# Side-chain swaps in a minibinder against an Aha1-like domain protein

The target is the Activator of Hsp90 ATPase homologue 1/2-like C-terminal domain-containing protein from Actinomycetes.

Target sequence: MDVTDLDPAEVFSVSHDLPHPPAAVFAAFTDPDRLAAWFGPQGWSVPRESVVLEPRPGGRRDFLMVSDADPRQVVPVRSTCLRLEQDALLEAREVLPGPDGEPSGPHVLQRVELLATGDGGTLLVVSQGPLPAAVHEGAAAGWRSSFARLEALLAAG

Starting 64-residue minibinder: MSKETKEAIEATVEEAKEYGLSDKSIEKLIEKMIEVAKDYDAEEVKLYFKLLLEQFVIAELKQQ

The two are predicted to dock like this:
């Protein structure tokens, strides 16, 4: 099952145009050094040592987001890679935190599509679900904030 | 709304106060929790309330 099989009302999508080829964007999601350098909304950082990234079906994709303002505030990301198509597609299943902060909450599918554009760039599309409609706008805003950081990473080389 | 769901909302609000969320942010968080409660049972709402709280914490600390 992937995101496209879900009820559309329980799925949010957000997209972003990047003036960089799909291979560069794909590497930003699959190289642990690069992922740690850009991932997360403004004001949050991913410690490199927290990253376990095995970009293959069944591989782990785990890391922490830590507040720059208050390092005691930590948001863990715990997930399993499901499908990868080189330079085009990443799918994962995330386990959201339960009430105690352990990865015992709902399972959410995530789909990252990289669509080549005619000018050598990429249209990046992130879709996630099933999630209640009430959480969609906050999740999309978090991704849009992260996309600004991704763009800065790619521009630096 | 069930008694269990009301208790979950109250507990989430107390956590939000502990994180230092503003009164305005807590009002918006409550609105979102009520939206979730319309469609989900008491066990499910607790999990999504946690997600909502995380979203608000991330947003609040981002502005610092």

All structures and binding outcomes here are in silico predictions from a model of the interface, not measurements.

## The binder's loop and the helices on either side

The first mutant, Y40→N, was predicted to weaken binding, so the starting design remained the baseline. Y40, in the binder's loop before helix 3, had rested against target P132, and with asparagine there the complex could not be modelled reliably. A small polar amide is probably a poor substitute for a large, mostly hydrophobic side chain at this spot.

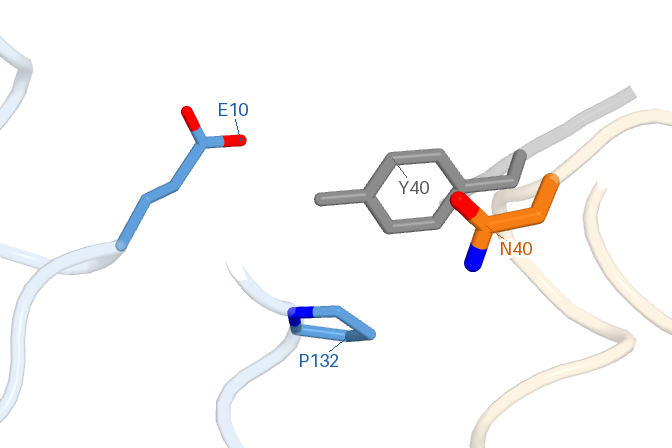
Y40→N near target E10 and P132, with the old side chain in gray, the new one in orange and target residues in blue. Throughout, dashed lines are the polar contacts of just the one model drawn; a bond that most other predictions lack is treated as absent in the text.

Pairing K32→L with L61→G left predicted affinity about the same, and neither swap was kept. On binder helix 2, leucine lay against target A134 just as lysine had. On helix 3, glycine gave up the contacts of L61 with target W44 and Q73, which suggests that they were dispensable here, unless the other swap made up for them.

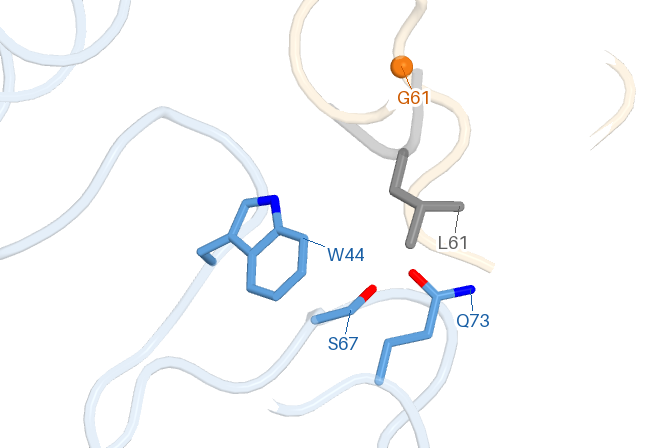
L61→G beside target W44, S67 and Q73.

## Helix 3 and the target's proline-rich stretch

L47→P together with E54→D was predicted to strengthen binding greatly, and this mutant became the baseline. Near the start of binder helix 3, L47 had spread across target G98, P99, G105 and P106, whereas proline touched only P106. Binder E54 had grazed target V75 and P97, and aspartate grazed just V75.

Elsewhere, binder Y48 gained contact with target L96, while binder Q55 and K62 stopped packing against target V135 and Q42, respectively. Proline is often tolerated in a helix's first turn, and its compact ring may have let Y48 settle closer, though this mutant alone could not separate the two swaps.

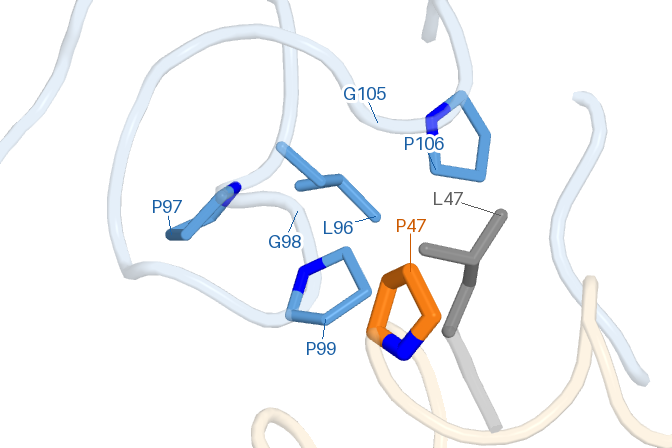
L47→P among target L96, P97, G98, P99, G105 and P106.

With P47→W and Q55→T, predicted affinity was lower, and the pair was dropped. Tryptophan reached target P97, G98, S104 and G105 as well as P106. Farther along helix 3, threonine still met target G138 but lacked glutamine's hydrogen bond to the backbone of target V135. Either swap could have been responsible, but the wider footprint did not add up to a better design.

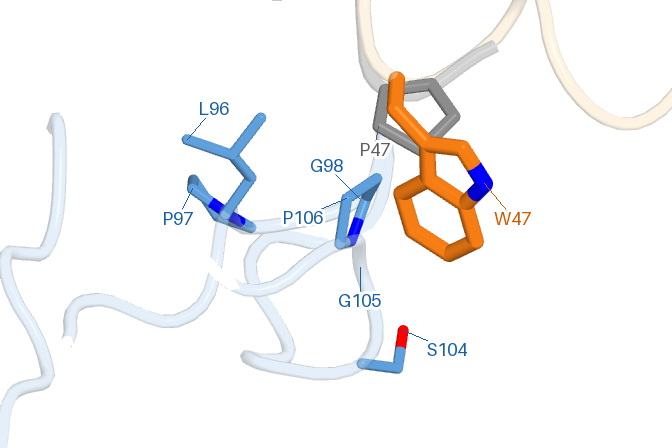
P47→W with target L96, P97, G98 and S104 through P106.

## The loop and the length of helix 3

Y40→I plus L61→I made no appreciable difference to predicted binding, and the baseline stood. Binder I61 packed against target W44, where leucine had only brushed W44 and S67. Binder I40 had no lasting contact with the target. Set beside the asparagine result, this hints that hydrophobic character at position 40 mattered more than touching target P132.

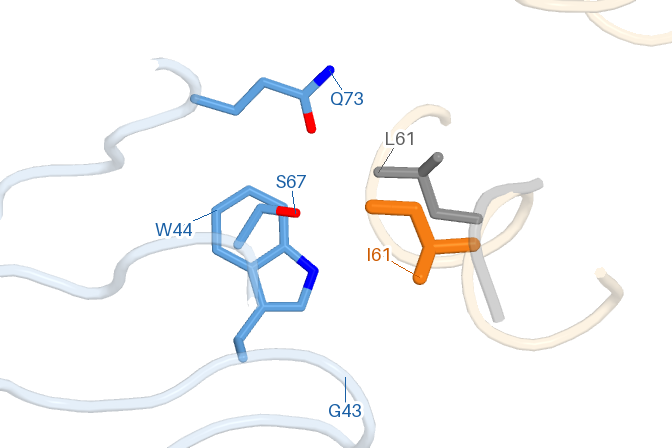
L61→I near target G43, W44, S67 and Q73.

Predicted affinity also held level for Y40→F with L51→V, which was not carried forward. Phenylalanine preserved the contact with target P132, so the tyrosine hydroxyl appeared unnecessary. On helix 3, valine kept leucine's contact with target V135 and added L96, while binder V57 picked up target W44. The extra contacts brought no evident benefit.

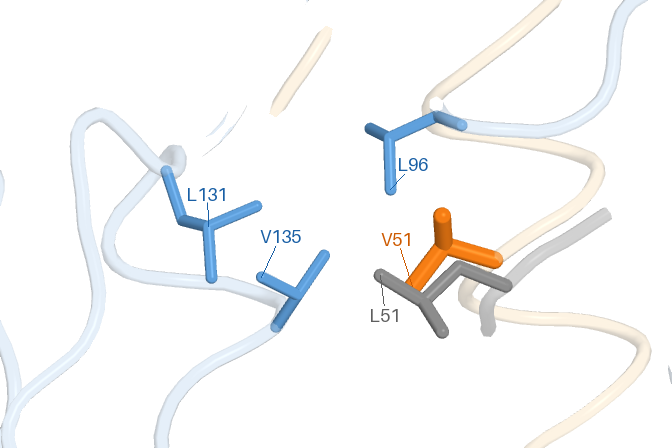
L51→V facing target L96, L131 and V135.

The single swap K46→R was neutral for predicted binding, so lysine stayed. Both side chains leaned on target P99 from the start of helix 3. Each is long, flexible and positively charged, which probably made them interchangeable there.

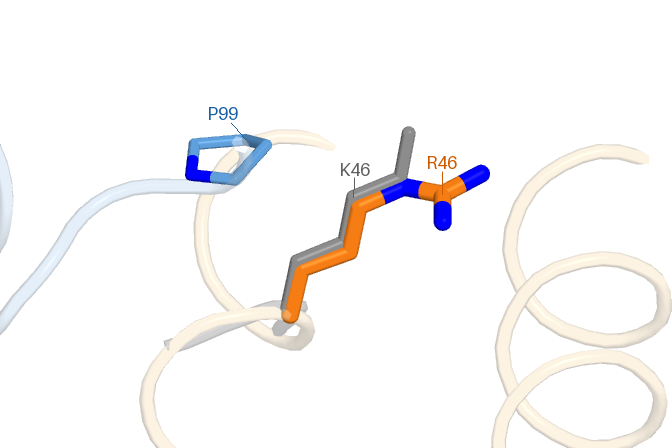
K46→R next to target P99.

## Around target Q73, V135 and Q42

Combining Y19→Q and V36→Q was predicted to weaken binding severely, and both were discarded. In the baseline, Y19 on binder helix 1 lay against target Q73, and V36 on helix 2 against target P132. The mutant had no dependable docked arrangement. A polar glutamine may have been a bad match for the proline ring or for the binder's own packing, but losing the tyrosine could also have contributed.

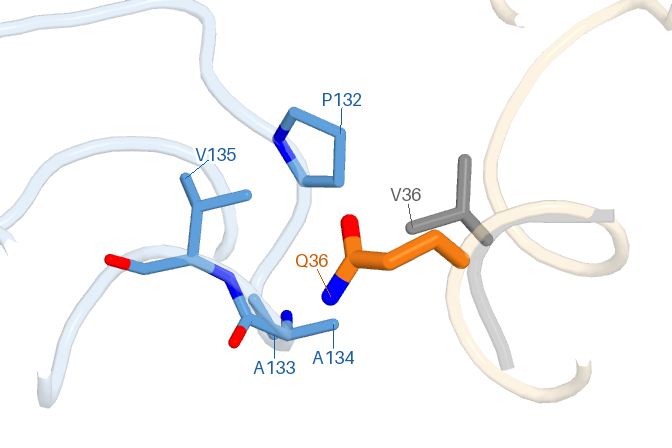
V36→Q overlaid on the baseline's pose, with target P132, A133, A134 and V135.

Q55→S on its own lowered predicted affinity, and glutamine was retained. Like threonine earlier, serine stayed in touch with target G138 but lost the hydrogen bond to the backbone of target V135. Both hydroxyl side chains can form hydrogen bonds, so the likely problem was reach: they are shorter than glutamine.

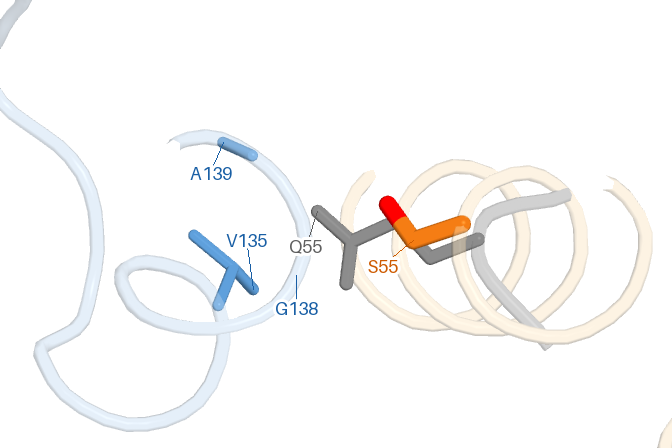
Q55→S alongside target V135, G138 and A139.

K62→S raised predicted affinity and joined the baseline. Near the end of binder helix 3, lysine had only skimmed target S145, whereas serine formed a hydrogen bond to the backbone of target Q42. Binder I58 also gained a backbone hydrogen bond with target W44, and binder L61 packed against target W44 and Q73. A small polar residue plausibly let this end of the helix sit more snugly.

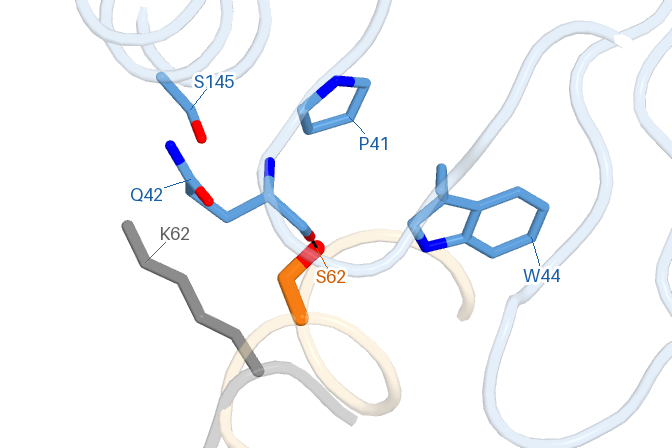
K62→S with target P41, Q42, W44 and S145.

## The hydrophobic patch around target P132

The mutant carrying K32→I and L52→W had much lower predicted affinity and was set aside. In the baseline, binder K32 touched target A134 and formed a salt bridge with E137, while L52 on helix 3 rested on target V135. No reliable complex emerged after the swaps. Isoleucine cannot make that salt bridge, but leucine had been tolerated at position 32 in an earlier background, so crowding by tryptophan is a reasonable, unproven suspect.

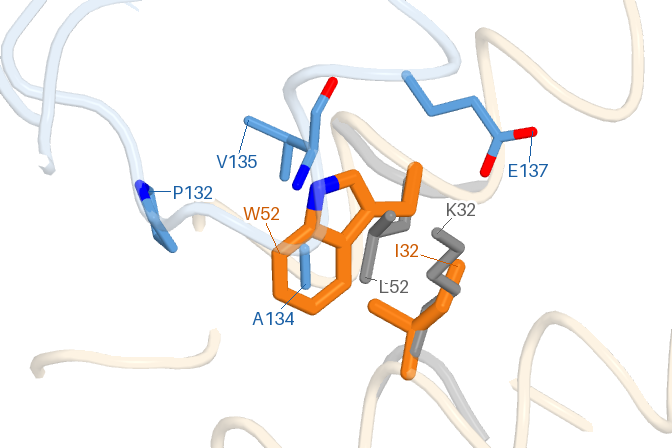
K32→I and L52→W superimposed on the baseline's pose, near target P132, A134, V135 and E137.

Y48→F with S62→F was predicted to weaken binding, leaving the baseline as it was. Binder F48 kept tyrosine's contacts with target L96, P106 and P132. Binder F62 lay against target Q42 and W44 but lacked serine's hydrogen bond. The backbone bond from binder I58 to target W44 also disappeared, as did the contact of binder L61 with target Q73. These losses point toward position 62, although a role for the tyrosine hydroxyl was not excluded.

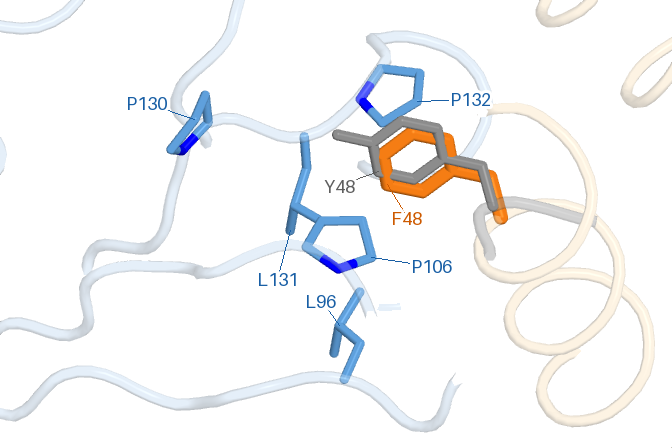
Y48→F surrounded by target L96, P106, P130, L131 and P132.

## Target Q73 and the binder's C terminus

Predicted affinity was higher with Y19→R and Q64→M, and both entered the baseline. Tyrosine had simply rested against target Q73, and arginine kept that packing while adding hydrogen bonding to it, including through the backbone. At the binder's C terminus, methionine settled onto target A69, which glutamine had hardly reached.

Binder P47 also gained contact with target L96, and binder V57 with target Q73. A long hydrogen-bond donor suits a glutamine partner, and a flexible nonpolar chain suits an alanine, so either swap or both may have helped.

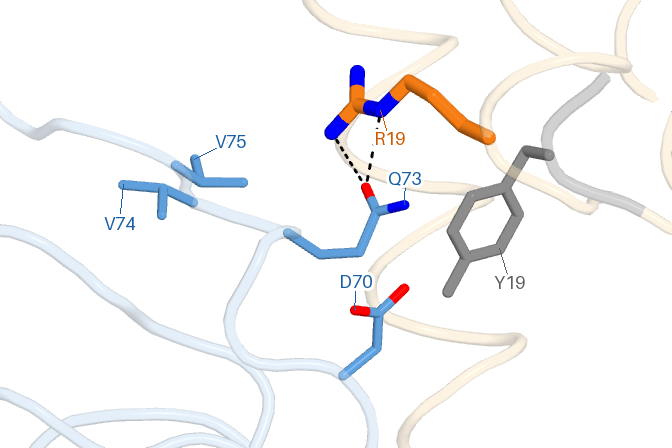
Y19→R beside target D70, Q73, V74 and V75.

## The surface from target P106 to A134

The reversal P47→L was predicted to weaken binding, so proline stayed. Leucine touched target G105 and P106 rather than L96 and P106, and binder Y48 lost its own contact with target L96. Because binder D54 was unchanged, this mutant isolated a benefit of proline. It also supported the idea that proline helps seat the neighbouring tyrosine.

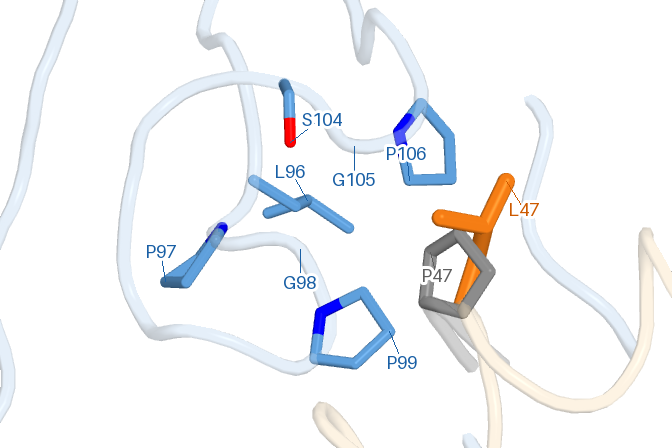
P47→L with target L96 through P99 and S104 through P106.

Y48→K plus Q55→D sharply reduced predicted affinity and was not adopted. Binder Y48 had covered target L96, P106 and P132, while binder Q55 had packed against target V135 and G138 and bonded to the V135 backbone. The mutant could not be placed with confidence. Both swaps put charges at a largely nonpolar surface, where shedding water would probably be costly.

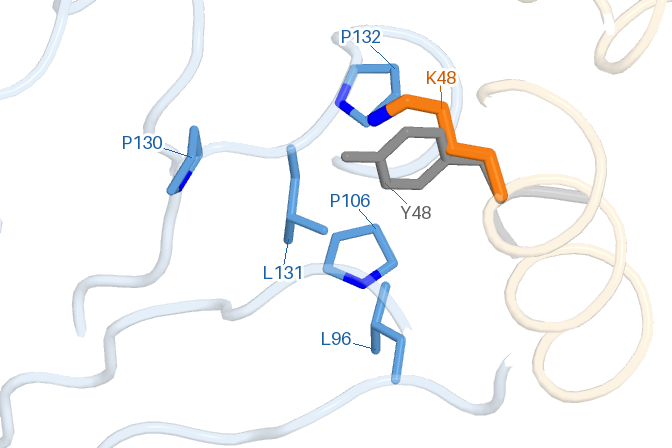
Y48→K laid onto the baseline's pose, with target L96, P106, P130, L131 and P132.

For E35→D with K50→E, predicted binding was essentially unchanged, and the baseline was kept. On binder helix 2, the shorter aspartate only brushed target A134, where glutamate had packed. On helix 3, E50 lost lysine's faint contact with target P97. Binder R19 and L61 also stopped packing against target Q73 and S67, respectively. Tolerance of all this, including a charge reversal, suggests that positions 35 and 50 were peripheral.

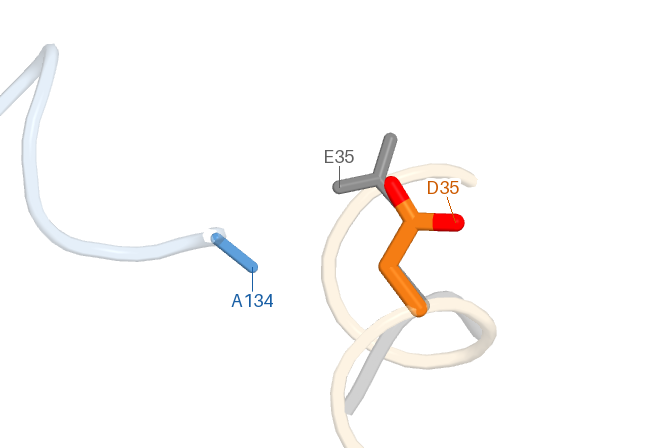
E35→D next to target A134.

P47→F combined with Y48→I was predicted to weaken binding greatly, and neither was kept. The binder's proline and tyrosine had both lain against target L96 and P106, with tyrosine also reaching P132. The mutant gave no trustworthy pose from which to read new contacts. Putting a bulky ring at 47 and a shorter, branched chain at 48 probably spoiled the fit, even though both are hydrophobic.

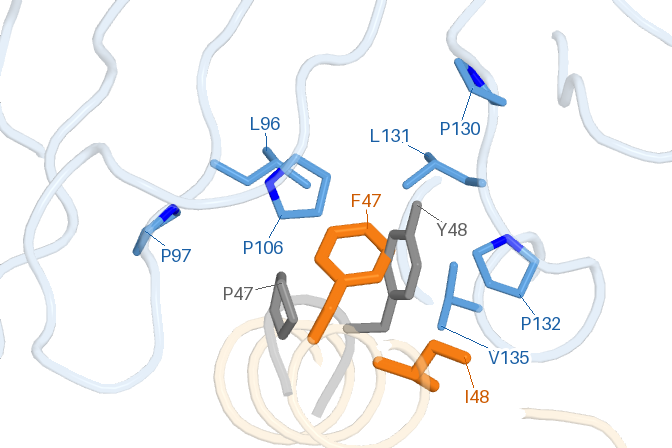
P47→F and Y48→I near target L96, P106, P132 and V135.

## What the target wants from a binder

The best design of the series carried Y19→R, L47→P, E54→D, K62→S and Q64→M. Its predicted affinity was far higher than that of the start, and its interface was modelled with confidence.

Its sequence: MSKETKEAIEATVEEAKERGLSDKSIEKLIEKMIEVAKDYDAEEVKPYFKLLLDQFVIAELSQM

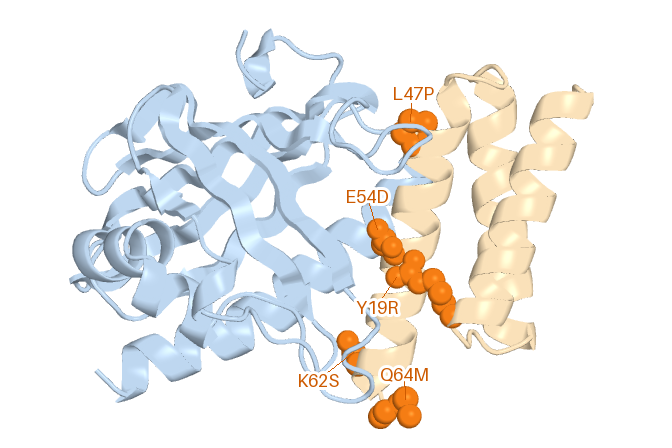
The whole final complex, with the target in pale blue, the binder in pale orange and side chains that differ from the start as orange spheres.

The predictions favor an interface carried by binder helix 3. At its start, they prefer proline at 47 and an aromatic residue, tyrosine in the best design, at 48, together covering target L96, P106 and P132. In the middle, moderate aliphatic side chains at 51 and 52 meet target V135, and glutamine at 55 reaches that residue's backbone. Toward the end, binder I58, which was never varied, sits against target P41, W44 and V75, and a small serine at 62 bonds to the backbone of target Q42.

Around that helix, the predictions favor a hydrophobic residue at binder position 40. They also favor arginine at 19 facing target Q73 and methionine at 64 facing target A69, although those two were only tested together. Binder positions 35, 46, 50 and 61 appeared permissive.

The swaps to avoid, on these predictions, are asparagine at 40, leucine at 47 and short side chains at 55. Evidence from paired swaps also argues, less directly, against bulky aromatics at 47, 52 or 62, lysine or isoleucine at 48, and glutamine at 19 together with 36. More contact did not reliably raise predicted affinity, and side chains that fit the space and reached a hydrogen-bond partner appeared to count for more.